# Substitutions in an antibody Fv against the minor capsid protein

The target is the minor capsid protein.

Target sequence: MAVFPDIRWPIYPIQESTPDISYKGQVENMTLITRKKTTKARRTYSVGYKLPTADYYKLRAFYDEVNCSGVFDWVHPETRETLNVRFADQLDFAANDYGVWMGTVKLQEV

Starting Fv, numbered sequentially along each chain: VH: EVQLVESGGGLVQPGGSLRLSCAASGFSIYDDAIHWVRQAPGKGLEWVAYISTRNRYTSYADSVKGRFTISADTSKNTAYLQMNSLRAEDTAVYYCAREPKGYDVDLVNVLDYWGQGTLVTVSS VL: DIQMTQSPSSLSASVGDRVTITCRASQSIDDELAWYQQKPGKAPKLLIYSASRLRSGVPSRFSGSRSGTDFTLTISSLQPEDFATYYCQQKDLSNIVTFGQGTKVEIK

This is the structural model for those sequences.
């Protein structure tokens, strides 16, 4: 099982989003009916990082290997729970200063 | 004050086992990483093993892979090196050392605090 | 694995001398190199990190520099307490750590 790269701690805040998993439909009396989908809600996390170049290269290399389809274990910085996740979006980091990369990592529970 | 104290060294026969301890104080071994580095008599430093508890990561030098296991007990703030199938070439002073992992620390990929070392002698 | 080739293996110098120790990486490691001092019977002590950055509390006579994959530790004016063995160290992307073989500095 792949594991999230061994890089420095993330910065706060950590954003957690719980999607609406209800199914919505129209019925003959024009009443909106909702029902819960059969799958569990899959939370999304947005996690900020301030990384030296060496750590950014670890993260980038890992992203290149797994991209948005590979599943890996990630330890939530606040709860310390191990979550099975994948990247939810592209990796967007900026070199805001010489040797310092800043950006966010978006993750989705599997 | 950051301190690391190794213990558990001693004399052991080839093929035997020992467990080294690294008691940490002044920081949490959950947060910062721990290395084991050894030094054979009259020789240079040789890295042995690494653990990051927060990141759930371990790595080993090829010379010890499959024989040594690094672990941590965060409730005791203590790291361990379980050494099995010991060989004469494992004879060395074993140091534990800290690698800081905080995002606000300038120190990158370095071992900033070291213990005093514990001697392991593997001899018939 | 990245090899660190350190030279010289030993040297003798007088108090006040300028001492230069070199360490060459077998491939690019950017500035990710540290220097340690080890006195007899003691654990190593971190002197320099990120190739050229001096750790707090380390005397200013110590300095580090980089030219490509060649790294240099310089002691501008050797003092009696600088008798020691010096090691360079790097850590790669796979968390494998490599030390140079060491340079023993002897003071007459």
């Amino acid at each position: 099982m792949a594991v999230f790269p061994d890089i420095r701690w993330p910065i706060y805040p950590i954003q957690e989003s719980t999607p609406d998993i209800s199914y919505k439909g129209q019925v003959e009396n024009m009443t909106l009916i909702t029902r819960k989908k059969t799958t569990k809600a899959r939370r999304t996390y947005s996690v900020g990082y301030k990384l030296p170049t060496a750590d950014y290269y670890k993260l980038r290399a890992f992203y290149d290997e797994v991209n948005c389809s590979g599943v890996f274990d990630w330890v939530h910085p606040e709860t310390r729970e191990t979550l099975n996740v994948r990247f939810a979006d592209q990796l967007d980091f900026a070199a805001n200063d010489y040797g310092v990369w800043m950006g966010t990592v978006k993750l989705q529970e599997v | 004050e950051v301190q690391l104290v190794e213990s558990g060294g001693g004399l052991v026969q080839p093929g035997g086992s020992l467990r080294l301890s690294c008691a940490a104080s002044g920081f949490s071994i959950y947060d910062d990483a721990i290395h084991w580095v050894r030094q054979a008599p009259g020789k240079g430093l040789e890295w042995v093993a690494y653990i990051s508890t927060r990141n759930r990561y371990t790595s080993y030098a090829d010379s010890v892979k499959g024989r040594f296991t690094i672990s941590a007990d965060t409730s005791k703030n203590t790291a361990y090196l379980q050494m099995n199938s010991l060989r004469a070439e494992d004879t060395a002073v074993y140091y534990c050392a800290r690698e800081p992992k905080g995002y606000d620390v300038d120190l990158v990929n370095v071992l900033d605090y070291w213990g005093q070392g514990t001697l392991v002698t593997v001899s018939s | 694995d990245i090899q660190m080739t350190q030279s010289p293996s030993s040297l003798s110098a007088s108090v006040g001398d300028r001492v230069t120790i070199t360490c060459r990486a077998s491939q690019s490691i950017d500035d990710e190199l540290a220097w340690y001092q080890q006195k007899p019977g003691k654990a190593p002590k971190l002197l320099i990190y990120s190739a050229s950055r001096l750790r707090s509390g380390v005397p200013s006579r110590f300095s580090g520099s980089r030219s490509g994959t060649d790294f240099t530790l310089t002691i501008s004016s050797l003092q009696p307490e600088d008798f020691a063995t010096y090691y360079c160290q790097q850590k790669d992307l796979s968390n494998i750590v490599t030390f140079g073989q060491g340079t023993k500095v002897e003071i007459k």

All structures and effects described here are predictions from a structural model and remain unverified by measurement.

## Heavy-chain V105Y

Introduced into the starting Fv, heavy-chain V105Y is predicted to be neutral for binding. In CDR-H3, V105 hydrogen-bonds to target R8 through its backbone. Tyrosine only grazes R8, and heavy-chain K101 stops packing against target W9, although neither loss carries an evident cost. The starting Fv remains the template, the best design so far and the basis for the next.

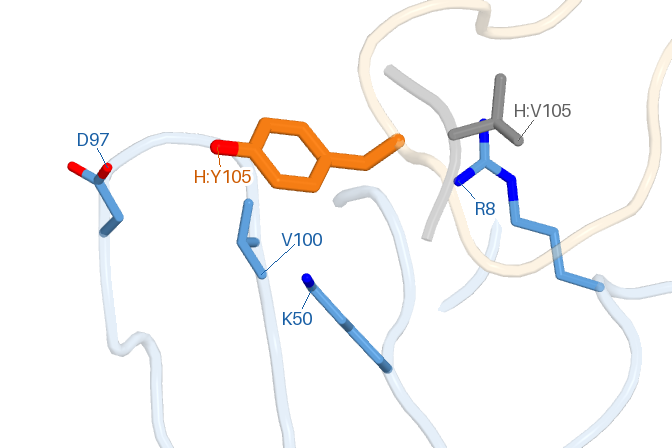
Heavy-chain V105Y near target R8, K50, D97 and V100, with the old binder overlaid on the new pose (old side chain gray, new orange, target residues blue). Each close-up shows one of several predicted models, with close polar atoms joined by dashes; a bond that most other predictions lack is treated as absent in the text.

## Heavy-chain S52D

With heavy-chain S52D, the Fv is predicted to bind more loosely. This CDR-H2 serine lightly touches target D6, whereas the aspartate design cannot be positioned with confidence. Repulsion between neighboring carboxylates is a plausible cause, though no reliable structure confirms it. The template keeps serine.

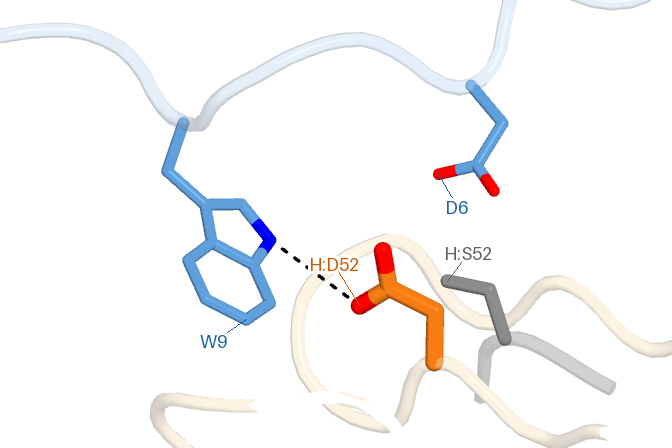
Heavy-chain S52D with target D6 and W9.

## Light-chain D30L

If the Fv acquires light-chain D30L, the complex is expected to be about as stable as before. The CDR-L1 aspartate skims target T53 and Y57, and leucine packs against both. The added nonpolar contact apparently contributes little, and the substitution is not retained.

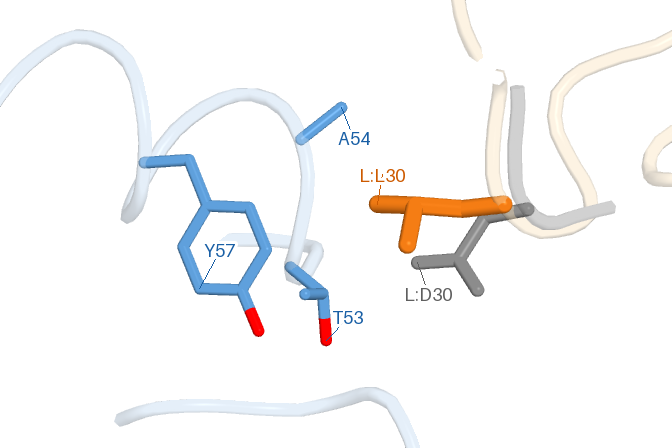
Light-chain D30L with target T53, A54 and Y57.

## Heavy-chain V105S

Swapped into the template, heavy-chain V105S boosts predicted binding. Serine makes the same backbone hydrogen bond to target R8 as valine, so the contacts do not explain the gain. A small polar side chain may suit this loop position better than either valine or the bulky tyrosine. This design becomes the template.

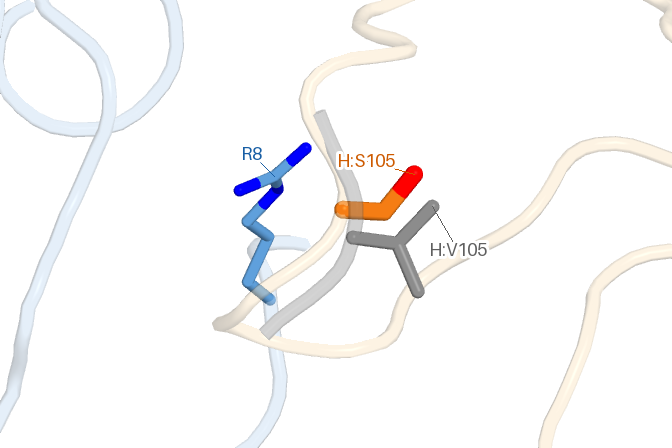
Heavy-chain V105S with target R8.

## Heavy-chain R54L

In this Fv, heavy-chain R54L is a predicted improvement for binding. Leucine preserves the arginine's packing against target W9, and the CDR-H2 backbone now hydrogen-bonds to target R80 at both L54 and T53. Heavy-chain Y30 gains packing against W9 and a hydrogen bond to the backbone of target P77, while heavy-chain L107 loses its backbone bond to target R8.

Removing a positive charge near target R80 may let the loop settle closer, with leucine still supplying a nonpolar surface for the tryptophan. R54L is carried forward.

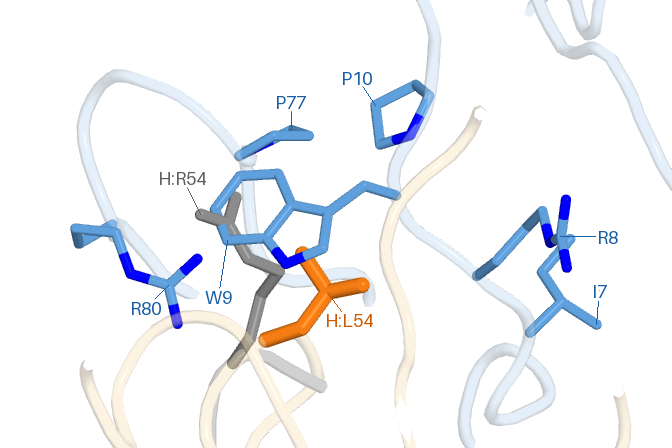
Heavy-chain R54L with target I7, R8, W9, P10, P77 and R80.

## Heavy-chain N109D

The design carrying heavy-chain N109D is predicted to bind more tightly. The CDR-H3 asparagine hydrogen-bonds to target K58, and the similarly sized aspartate turns that contact into a salt bridge. Heavy-chain L107 recovers its backbone bond to target R8, and light-chain N95 packs against K58.

The charge pairing appears to outweigh both the aspartate's proximity to target D55 and the loss of the bond between heavy-chain Y30 and target P77. N109D joins the template.

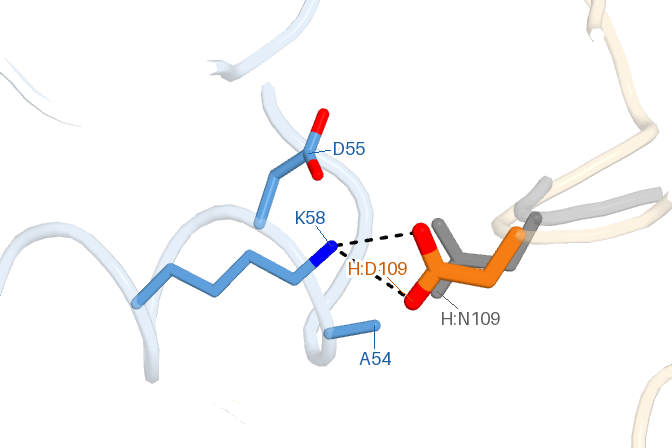
Heavy-chain N109D with target A54, D55 and K58.

## Light-chain N95L

Given light-chain N95L, the modelled complex is about as stable as the template's. The CDR-L3 asparagine both hydrogen-bonds to and rests against target K58. Leucine gives up the bond and packs against target D6 and K58. Elsewhere, heavy-chain Y103 and V108 gain packing with target W9 and A54, respectively, and light-chain K91 no longer lies near the like charge of K58, but heavy-chain L107 loses its bond to target R8. These changes seem to cancel, and asparagine stays.

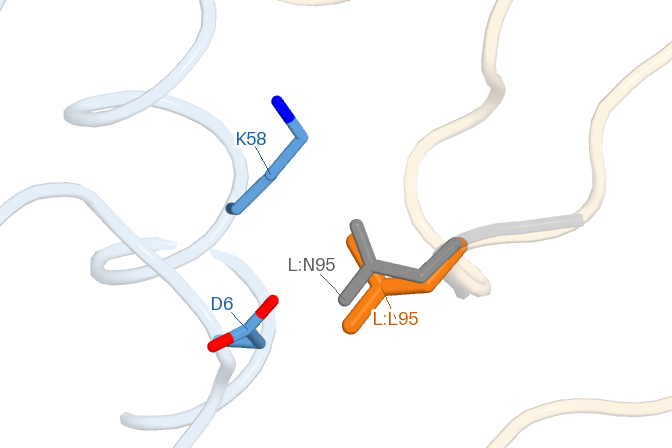
Light-chain N95L with target D6 and K58.

## Heavy-chain R56T

Placed in the template, heavy-chain R56T severely impairs predicted binding. The CDR-H2 arginine lies against target V75 and hydrogen-bonds to target T82 and the backbone of target R80, despite sitting near the latter's positive charge. Threonine makes neither bond and scarcely reaches V75, and light-chain N95 also loses its packing against target K58. The short, branched side chain probably cannot span the gap to this surface. The template is unchanged.

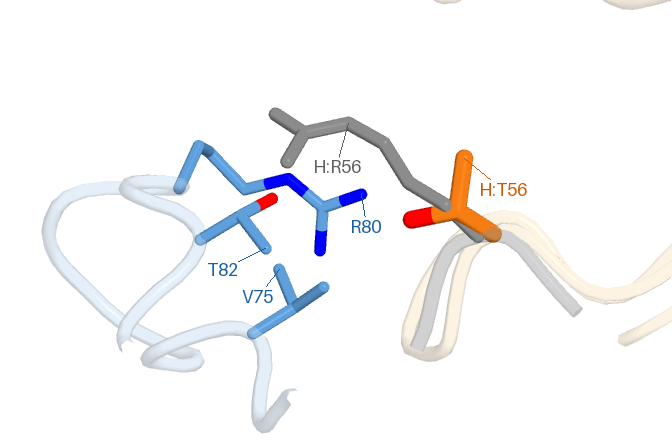
Heavy-chain R56T with target V75, R80 and T82.

## Heavy-chain N55P

Introduced into this Fv, heavy-chain N55P is a large setback for predicted binding. In the template, N55 only brushes target residues V3 through I7, W74 and V75, and proline makes no consistent contact. However, the neighboring heavy-chain T53, L54 and R56 all lose their hydrogen bonds to target R80. Proline restricts the backbone and lacks an amide hydrogen, so it likely distorts CDR-H2. Asparagine is retained.

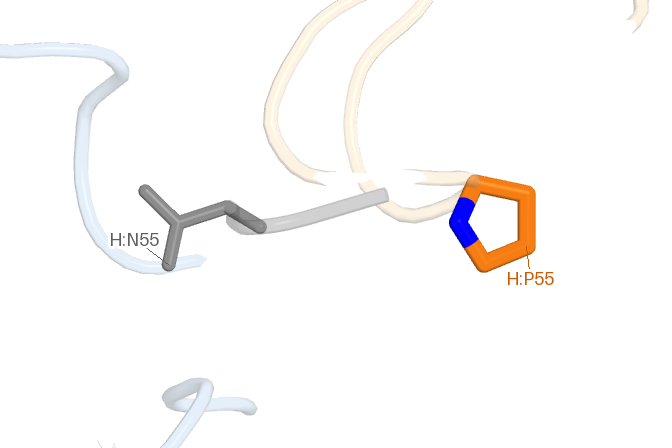
Heavy-chain N55P, with the old binder overlaid on the new pose and no target residue near enough to draw.

## Heavy-chain R56L

With heavy-chain R56L, the Fv is predicted to bind much like the template. Leucine keeps the packing against target V75 but lacks the arginine's hydrogen bonds to target R80 and T82, along with its like charge near R80. Heavy-chain Y30 regains its bond to target P77, while CDR-H3 loses hydrogen bonds to target D6 and R8 and brings its acidic E99 near D6.

Set beside threonine, leucine suggests that reaching V75 matters more here than the polar contacts. The template keeps arginine.

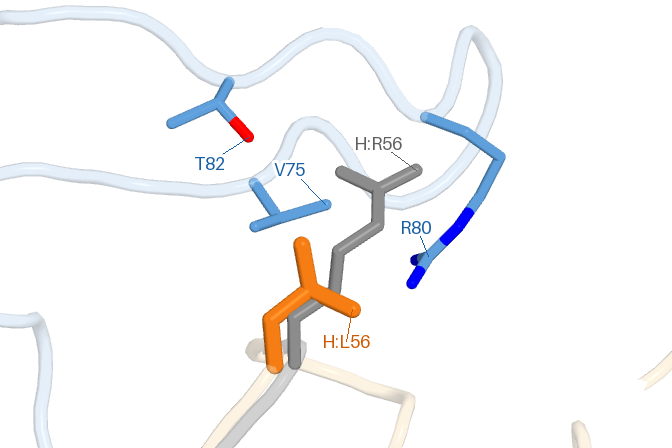
Heavy-chain R56L with target V75, R80 and T82.

## Heavy-chain K101N

If the Fv acquires heavy-chain K101N, the complex is expected to be far less stable. The CDR-H3 lysine forms a salt bridge with target D6, hydrogen-bonds to that residue's backbone, and pairs backbone to backbone with target W9. The asparagine design yields no reliable binding geometry, so its contacts are unknown. A shorter, uncharged side chain presumably cannot anchor D6, and the substitution is discarded.

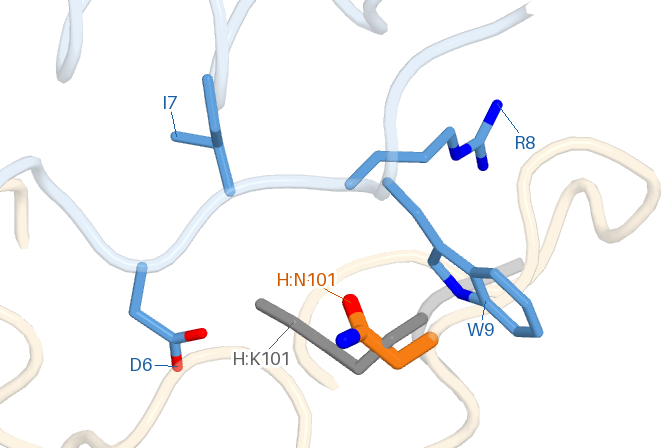
Heavy-chain K101N with target D6, I7, R8 and W9.

## Heavy-chain Y30I

Swapped into the template, heavy-chain Y30I leaves predicted binding essentially unaltered. The CDR-H1 tyrosine packs against target W9 and R80, while isoleucine retains only W9. Heavy-chain L107 also loses its backbone bond to target R8. Nonpolar contact with the tryptophan may be sufficient at this position. Tyrosine remains in the template.

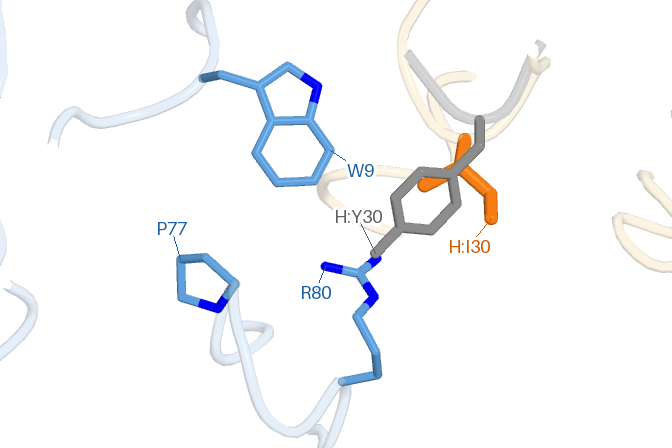
Heavy-chain Y30I with target W9, P77 and R80.

## Heavy-chain K101R

In this Fv, heavy-chain K101R is a computed improvement for binding. Arginine preserves the salt bridge with target D6 and the backbone pairing with target W9, and trades the lysine's bond to the D6 backbone for packing against target R8. Heavy-chain N55 and Y57 gain packing with target D6 and V3, respectively, and heavy-chain Y30 bonds to the backbone of target P77. Light-chain N95 loses its packing against target K58.

Together with K101N, this points to a need for a long, positive side chain, with the flat guanidinium group perhaps adding useful contact surface. This design becomes the template.

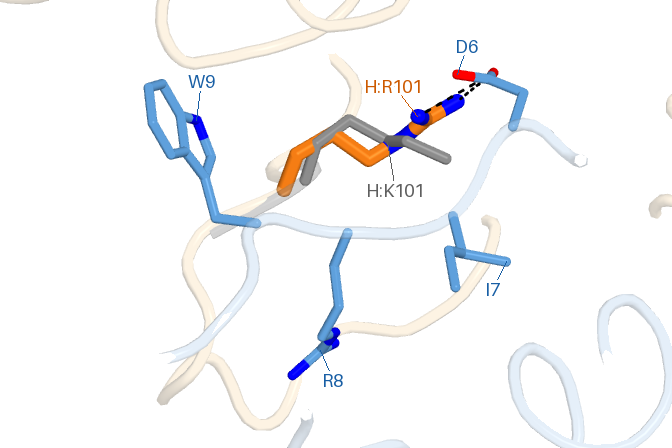
Heavy-chain K101R with target D6, I7, R8 and W9.

## Heavy-chain G102W

The design carrying heavy-chain G102W is predicted to bind about as tightly as the template. Tryptophan keeps the CDR-H3 glycine's backbone bond to target R8 and adds packing against target W9, but adjacent heavy-chain Y103 loses its own packing there. One aromatic contact appears simply to replace another, and glycine stays.

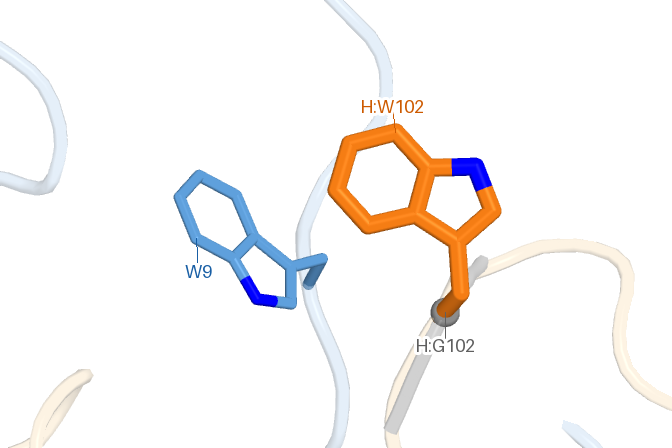
Heavy-chain G102W with target W9.

## Heavy-chain L54Y

Given heavy-chain L54Y, the modelled complex is less stable. Tyrosine retains the leucine's packing against target W9 and backbone bond to target R80, but not its packing against target P77. Heavy-chain Y30 and T53 lose their bonds to P77 and R80, respectively, and heavy-chain Y103 no longer packs against W9. The larger ring may fit this space poorly and disturb its neighbors. Leucine is kept.

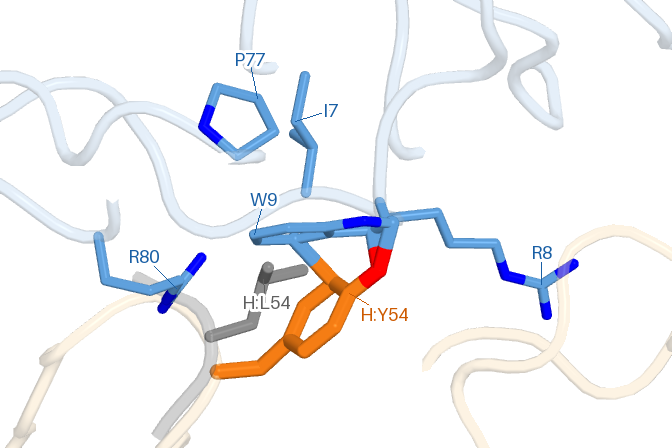
Heavy-chain L54Y with target I7, R8, W9, P77 and R80.

## Heavy-chain R54L, K101R, V105S and N109D combined

The best design carries these four substitutions and an unchanged light chain. It is predicted to bind far better than the starting Fv, and its interface is modelled with confidence.

Final sequence: VH: EVQLVESGGGLVQPGGSLRLSCAASGFSIYDDAIHWVRQAPGKGLEWVAYISTLNRYTSYADSVKGRFTISADTSKNTAYLQMNSLRAEDTAVYYCAREPRGYDSDLVDVLDYWGQGTLVTVSS VL: DIQMTQSPSSLSASVGDRVTITCRASQSIDDELAWYQQKPGKAPKLLIYSASRLRSGVPSRFSGSRSGTDFTLTISSLQPEDFATYYCQQKDLSNIVTFGQGTKVEIK

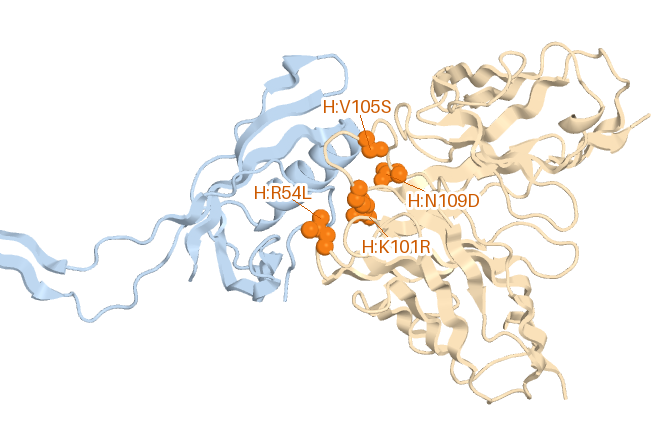
The whole final complex, with the target pale blue, the binder pale orange and side chains that differ from the start as orange spheres.

## What the target wants from a binder

The predictions favor an interface led by the heavy-chain loops around target D6, R8, W9 and R80. In CDR-H3, they favor a long, positive residue at 101, preferably arginine, opposite target D6, an aspartate at 109 opposite target K58, and a small polar serine at 105. In CDR-H2, they favor leucine at 54 against target W9 and P77, and a side chain at 56 that reaches target V75, such as arginine or leucine.

In the heavy chain, they argue against aspartate at 52, arginine or tyrosine at 54, proline at 55, a short threonine at 56 and an uncharged asparagine at 101. Extra nonpolar packing at light-chain 30 or 95, or at heavy-chain 102, brings no clear predicted benefit.